# An antibody Fv against a bacterial endonuclease, side chain by side chain

Our target was a bacterial endonuclease, with this sequence: MYYIYAIVSEVDQRIYVGFTTDVQKRLKEHNNGKTTSTKGYRPWNILVVEEVTNREEARKREKYLKSGIGKEYLKRHRDT

Our starting antibody Fv was this: VH: QVQLQESGPGLVKPSETLSLTCTVSGFTVSFFWLHWVRQAPGKGLEWLGVISPSGRTLYNTPFTSRLTISVDTSKNQFSLKLSSVTAADTAVYYCARRTDTYFAHWGQGTLVTVSS VL: EIVLTQSPDFQSVTPKEKVTITCRASQSVGVFLHWYQQKPDQSPKLLIKHISTLESGIPSRFSGSGSGTDFTLTINSLEAEDAATYYCQQLKDLRVTFGQGTKLEIK

Backbone model:
């Protein structure tokens, strides 16, 4: 089981999208500074999580959420 | 397996507070946008509100003064409280987990009757 | 608030016929329009997401179409188990609304 996730920085409200098999572990890694692209903007909080069945579907959904339309969807959820 | 189950008293007196709990399994409550929806007998679906992973809430406008949605992460549950109930609040209450902008996972629903 | 208005409210239909249910939004909802089936004493069941994408396990006789404010659910060859109430739902602006429902009964 794969999970697509988006997280929001408390520093400047930027959004990071990724996928993982373990959301809790991956979020801890981000907040412990183990990911170069996210360590400078810690802490991070969950914005959305979605189940996907395999890696191929996870990559498709990740690409969508990084697109213009997907970014607007995520920004609406952030600005709630 | 993703499962949601509503629980709480089936009978509530007018002017009192309706309190329901949604117990979930197969996912972590703090990772998802979690909604309450109700349906009066013979009527359509009515959205009540949502709680986000960060704990922020958004309530349907008629309920903003009476509705509280909260999460208990230690019990993997989220809750609904609706104050000052009347007979108009008699309904089947559903908890639902949102994916994207739609609801693929619902509880079975629980009937709450408001009556003297 | 985005109001979704379904038509008809009620329809008595014959098996094997094509059934069309419409949903009209008071303002554009983009692609964020979804359809549910609800049978008596059951929870709503997701049928179609994003206007036209069939949910896994839903029979291919169900289809969805439309854009902007006008949307349609079609059942191409009605079966007896399709007797249910159908709802459209939107979530464009973070506040969810449902259509009032369309009840289908079998003649």

The site had two parts. A target strand ran from hydrophobic Ile46, Leu47, Val48 and Val49 into acidic Glu50 and Glu51. Beside it, target helices presented residues including Val23, Gln24, Arg61, Tyr64, Tyr73, Arg76 and His77, with Thr80 at the chain's end.

Antibody residues carry the label VH or VL and are numbered sequentially along each chain. Every structure and outcome here was a computational prediction, and nothing was measured. Each candidate was compared with the current lead, initially the starting Fv.

## VH CDR-H1 and the hydrophobic strand

We began with VH p.Trp33His. The tryptophan hydrogen-bonded to the backbone of target Leu47 and rested against target His77 and Thr80. This candidate ranked far lower, and the model could not place it reliably. Histidine can also donate a hydrogen bond, but its smaller ring probably could not span the gap from strand to helix.

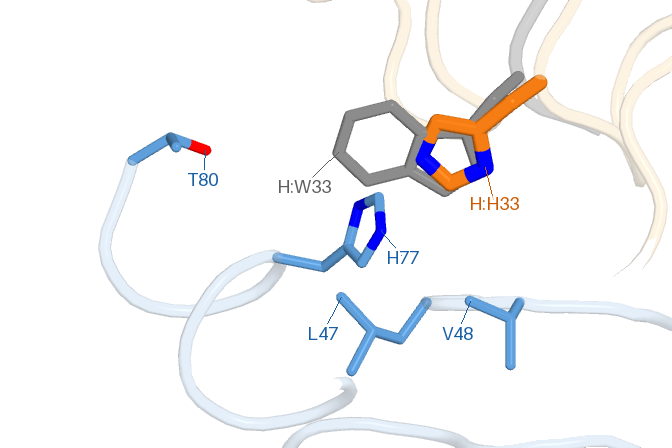
VH p.Trp33His, with the old side chain in gray, the new one in orange, and target Leu47, Val48, His77 and Thr80 in blue. Here and below, any dashes link polar atoms that lie close in one sampled model; the text follows the consensus of the predictions, so the two can differ.

Two residues away, VH p.Phe31Tyr added a hydroxyl to a ring that lay against target Val23, Gln24, Ile46 and Val49. The mutation was predicted to impair binding severely. No dependable complex emerged, though one could imagine the cost of pushing a polar group into that largely greasy patch.

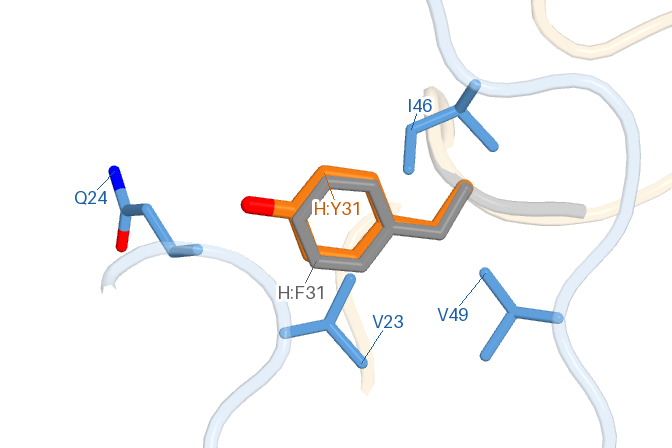
VH p.Phe31Tyr beside target Val23, Gln24, Ile46 and Val49.

Next, VH p.Trp33Tyr put a phenol in place of the indole that linked target Leu47, His77 and Thr80. By the model, this candidate was much less likely to bind. Its placement was uncertain, but an aromatic ring with a hydrogen-bond donor was apparently not enough.

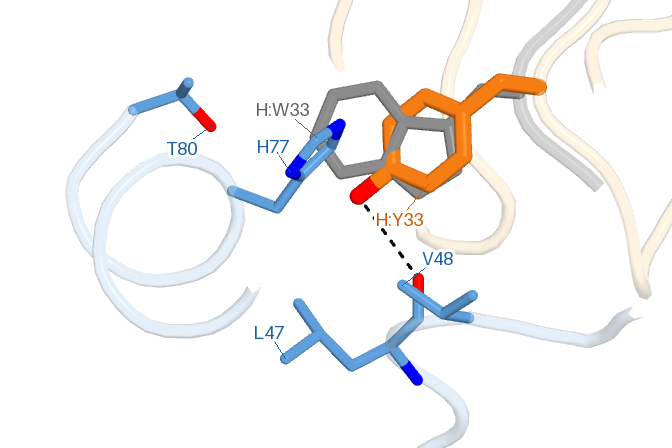
VH p.Trp33Tyr with target Leu47, Val48, His77 and Thr80.

VH p.Trp33Asp exchanged the same tryptophan, and its bond to the target Leu47 backbone, for a short acid. The result was far inferior by the score, with no trustworthy contacts to inspect. Aspartate offered neither a broad surface nor a donor, and burying its charge would likely have been costly.

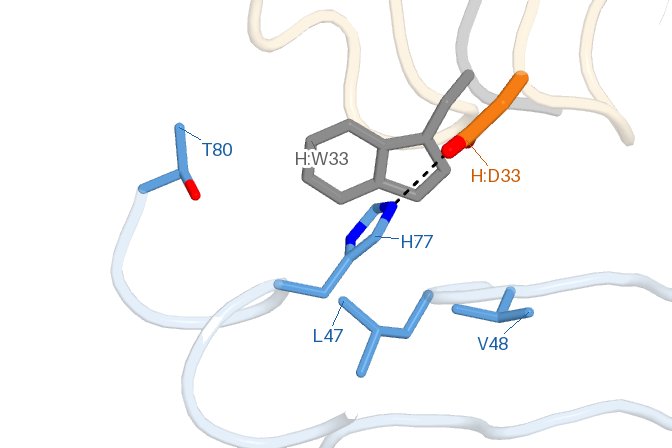
VH p.Trp33Asp near target Leu47, Val48, His77 and Thr80.

With VH p.Phe31Arg, a flexible, charged side chain replaced the ring nestled among target Val23, Gln24, Ile46 and Val49. It ranked far below the current lead, and its binding mode was unresolved. Together with the tyrosine result, this suggested that the patch preferred a wholly nonpolar partner.

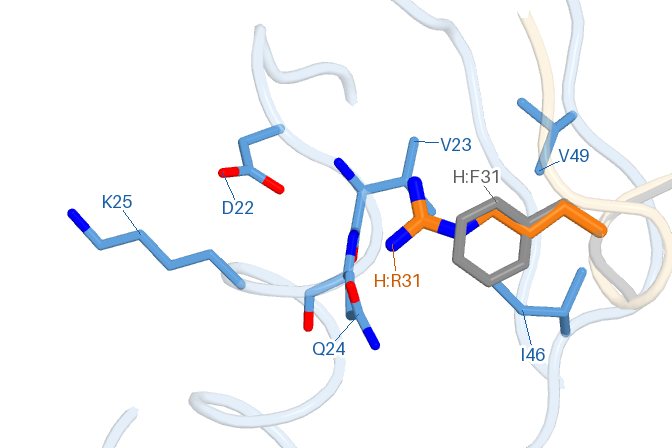
VH p.Phe31Arg laid onto the earlier design's pose, near target residues including Val23, Gln24, Ile46 and Val49.

## The VH loops around the strand

In CDR-H2, VH p.Pro53Lys changed a proline that leaned on target Ile46. Predicted binding suffered greatly, and the model found no convincing arrangement. Proline supplies a compact nonpolar surface and restricts the backbone, and lysine may have given up both advantages.

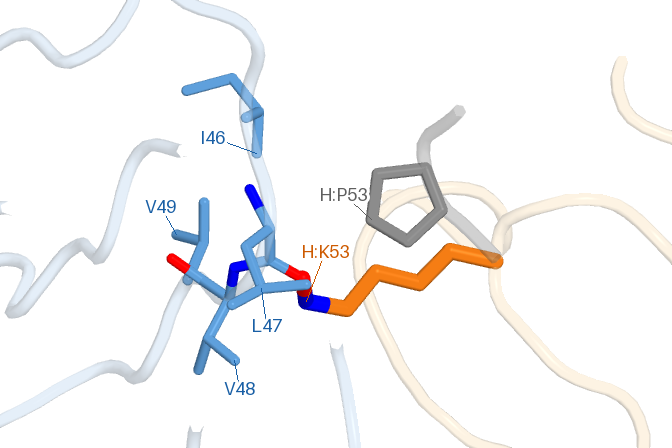
VH p.Pro53Lys alongside target Ile46, Leu47, Val48 and Val49.

VH p.Pro53Trp brought a large aromatic ring to that same contact with target Ile46. This candidate also ranked far lower and lacked a reliable structure. Hydrophobicity alone did not seem to suffice, so proline's small size or its hold on the loop probably mattered.

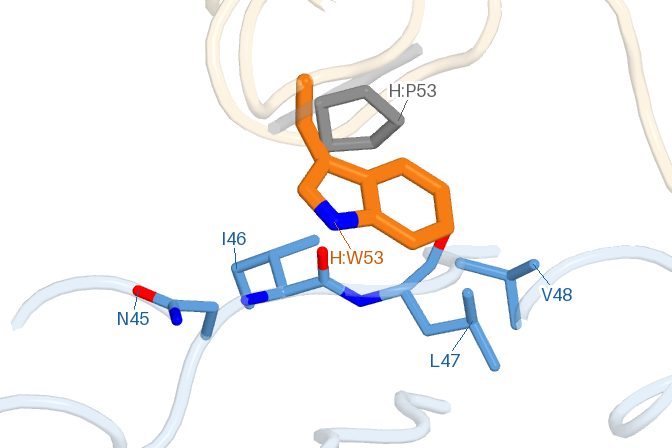
VH p.Pro53Trp laid onto the earlier design's pose, with target Asn45, Ile46, Leu47 and Val48.

Over in CDR-H3 came VH p.Asp100Phe. The aspartate had mixed surroundings: a salt bridge to target Arg61, a backbone hydrogen bond to target Tyr73, and a like charge nearby in target Glu50. The candidate was inferior by the score. Its geometry was uncertain, but losing the salt bridge plausibly outweighed any relief from repulsion.

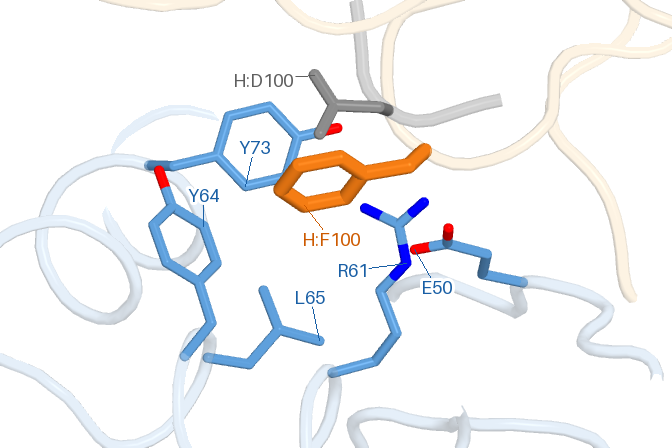
VH p.Asp100Phe among target Glu50, Arg61, Tyr64, Leu65 and Tyr73.

Back in CDR-H1, VH p.Ser30Tyr enlarged a serine that had no consistent contact with the target. The model judged binding far less likely and could not settle on a complex. The contacts did not explain this result, and the starting Fv remained the current lead.

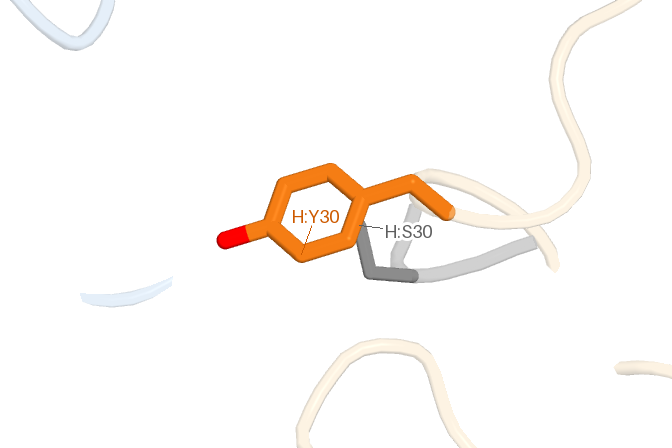
VH p.Ser30Tyr, with no target residue close enough to be drawn.

## VL and the helical face

On the other chain, VL p.Phe32Tyr altered a CDR-L1 ring that only grazed target Arg76. This candidate ranked higher and became the current lead. The tyrosine packed against target Tyr73; meanwhile, VH Thr99 gained contact with target Glu50, and VH Phe31 lost touch with target Val49. The hydroxyl may have suited these fairly polar surroundings and encouraged a shift in how the Fv sat.

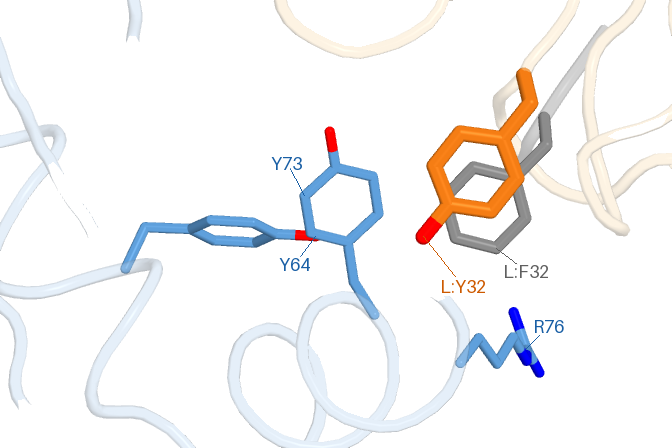
VL p.Phe32Tyr with target Tyr64, Tyr73 and Arg76.

On that background, VL p.Lys92Tyr replaced a CDR-L3 lysine that by then only brushed target Arg76. The mutation was predicted to improve binding greatly, and it was carried forward. The tyrosine lay against target Arg76 and hydrogen-bonded to it through its own backbone. A neutral ring was probably a better neighbor for arginine than another positive charge.

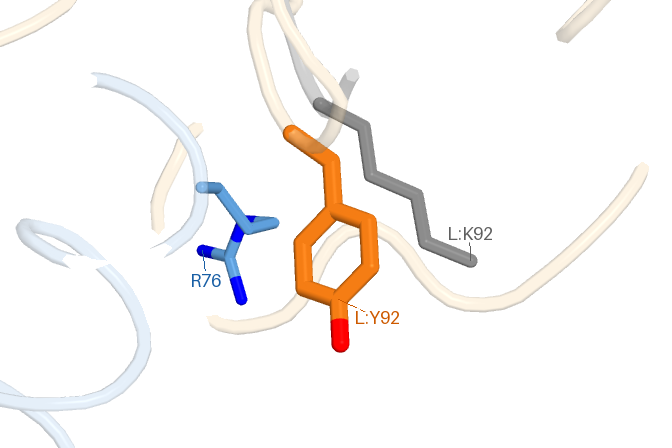
VL p.Lys92Tyr next to target Arg76.

## VH across the strand, helices and tail

VH p.Asp100Ser placed a small, neutral residue where aspartate paired with target Arg61, bonded through its backbone to target Tyr73 and sat near target Glu50. It ranked below the current lead. Serine touched Glu50 and hydrogen-bonded to Arg61, but the salt bridge and the Tyr73 bond were gone. As with phenylalanine, removing the repulsion apparently did not repay what was lost.

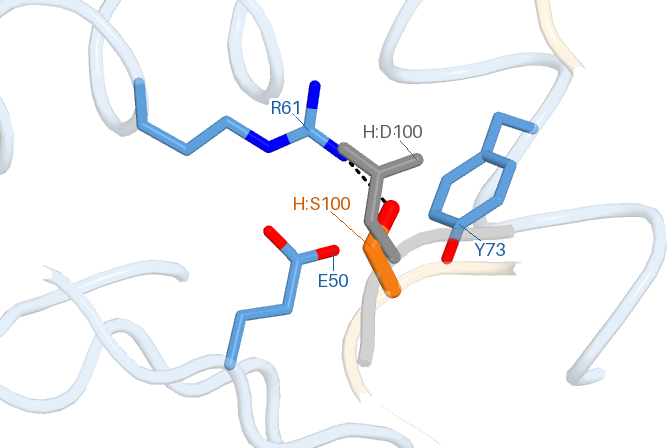
VH p.Asp100Ser among target Glu50, Arg61 and Tyr73.

In CDR-H2, VH p.Leu58Phe enlarged a leucine that scarcely reached target Thr80. The ranking was essentially unchanged, so leucine stayed. The phenyl ring did settle against Thr80, but extra contact with a terminal residue, possibly a mobile one, seemed to be worth little.

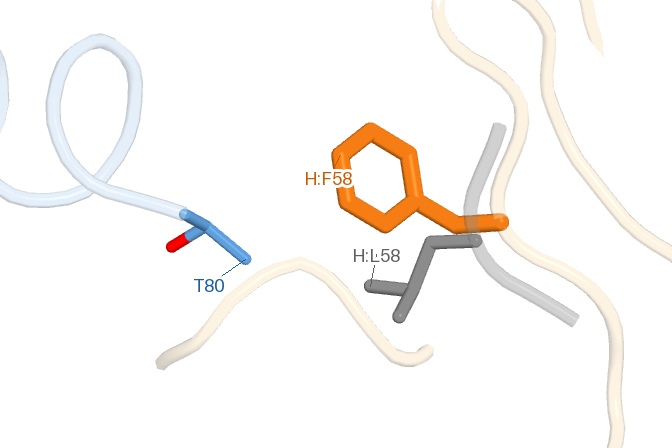
VH p.Leu58Phe beside target Thr80.

VH p.Trp33Tyr then returned, this time in a lead carrying both VL tyrosines. Here the tryptophan bonded to the target Leu47 backbone and pressed on target His77. The candidate was far inferior by the score. Strikingly, tyrosine kept both interactions and also touched target Val48, so the contacts alone did not account for the drop. The indole's exact shape and greater area may have made the difference.

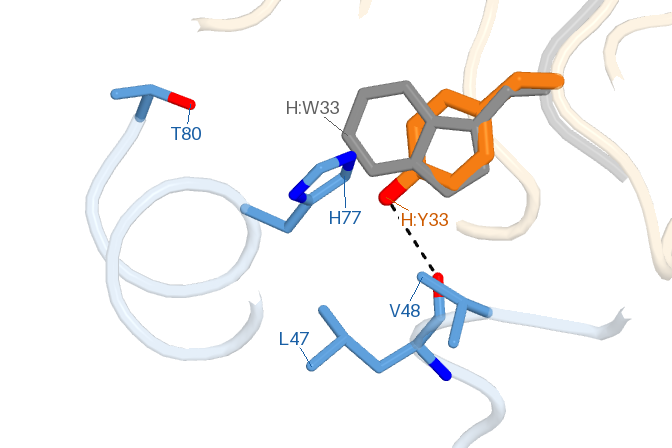
VH p.Trp33Tyr shown against target Leu47, Val48, His77 and Thr80.

At the base of CDR-H3, VH p.Arg97Asn swapped out the arginine that formed a salt bridge with target Glu51. By the model, binding became much less likely. Asparagine made no lasting target contact, presumably because it lacked both the reach and the charge to engage that glutamate.

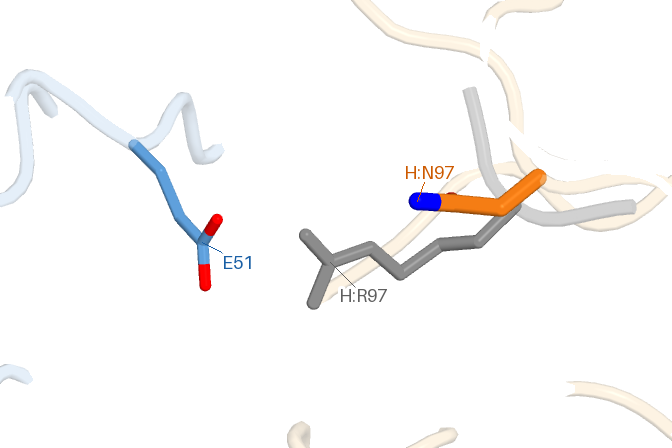
VH p.Arg97Asn with target Glu51.

VH p.Trp33His was also revisited in this lead, again replacing the indole between target Leu47 and His77. It ranked far lower, with no well-defined placement. The VL tyrosines evidently could not compensate for a smaller ring here.

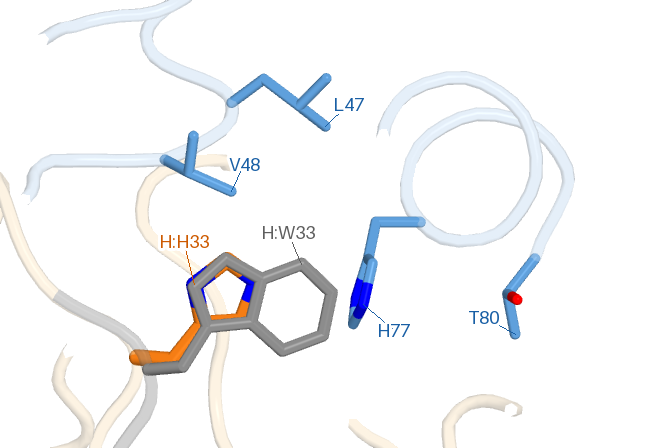
VH p.Trp33His amid target Leu47, Val48, His77 and Thr80.

## The CDR3 loops and their charged neighbors

VH p.Thr99Asn changed a threonine that rested on target Glu50. This candidate was superior by the score and took over as the current lead. Asparagine contacted both target Glu50 and Glu51 and hydrogen-bonded to the Glu51 backbone. Elsewhere, VH His105 gained a hydrogen bond to target Glu51 and VH Arg56 packed against target Thr80, while VL Tyr92 lost its packing on target Arg76. The amide's longer polar reach likely helped fasten the loop to the strand.

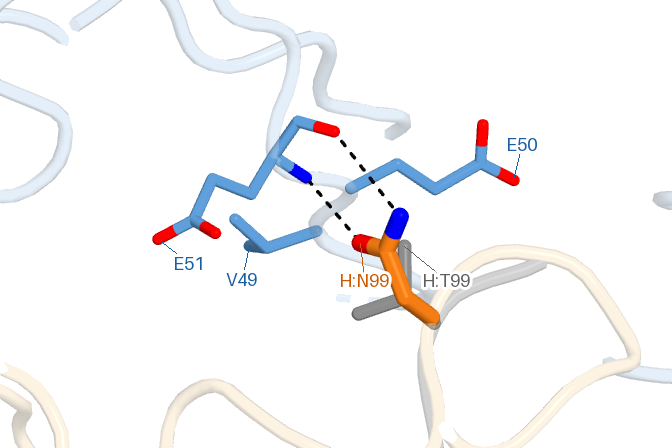
VH p.Thr99Asn alongside target Val49, Glu50 and Glu51.

VL p.Asp93Glu lengthened an acid that made only glancing contact with target Arg76. It ranked about level with the current lead and was not kept. Glutamate still only skimmed the arginine, and packing was lost between VH Arg56 and target Thr80 and between VL Tyr32 and target Tyr73. The extra length apparently bought no useful charge pair.

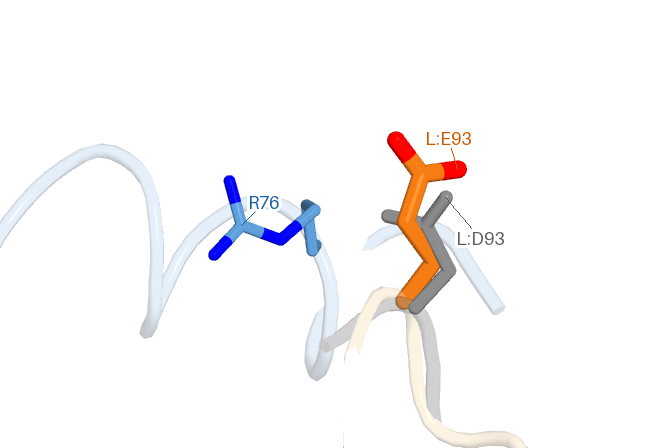
VL p.Asp93Glu near target Arg76.

## The whole interface

The best candidate overall combined VH p.Thr99Asn + VL p.Phe32Tyr + VL p.Lys92Tyr. It ranked far higher than the start, and its interface was predicted with confidence.

Its sequence was: VH: QVQLQESGPGLVKPSETLSLTCTVSGFTVSFFWLHWVRQAPGKGLEWLGVISPSGRTLYNTPFTSRLTISVDTSKNQFSLKLSSVTAADTAVYYCARRNDTYFAHWGQGTLVTVSS VL: EIVLTQSPDFQSVTPKEKVTITCRASQSVGVYLHWYQQKPDQSPKLLIKHISTLESGIPSRFSGSGSGTDFTLTINSLEAEDAATYYCQQLYDLRVTFGQGTKLEIK

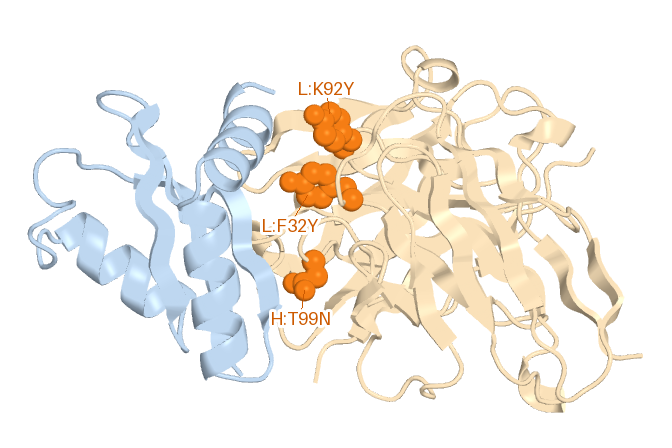
The whole final complex, with the target in pale blue, the Fv in pale orange, and side chains that differ from the start as orange spheres.

So what did this target want? Along its hydrophobic strand, the predictions favored closely fitting, largely nonpolar side chains: VH Phe31 against target Val23, Gln24 and Ile46, compact VH Pro53 on target Ile46, and VH Trp33 bonding to the target Leu47 backbone while covering Val48 and His77.

Around the strand's acidic end, they favored complementary charges and hydrogen bonds: VH Arg97 and Asn99 for target Glu51, and VH Asp100 for target Arg61. On the helical face they preferred tyrosines, with VL Tyr32 resting on target Tyr73 and, in the final model, hydrogen-bonding to target Tyr64, and VL Tyr92 beside target Arg76. Other contacts, including those of VH Phe32, Arg56 and Arg98 and VL Leu94, were never tested by mutation.

The predictions argued against shrinking VH Trp33, adding polarity at VH 31, putting bulk at VH 30 or 53, breaking either salt bridge, or leaving lysine at VL 92 next to the target's arginine.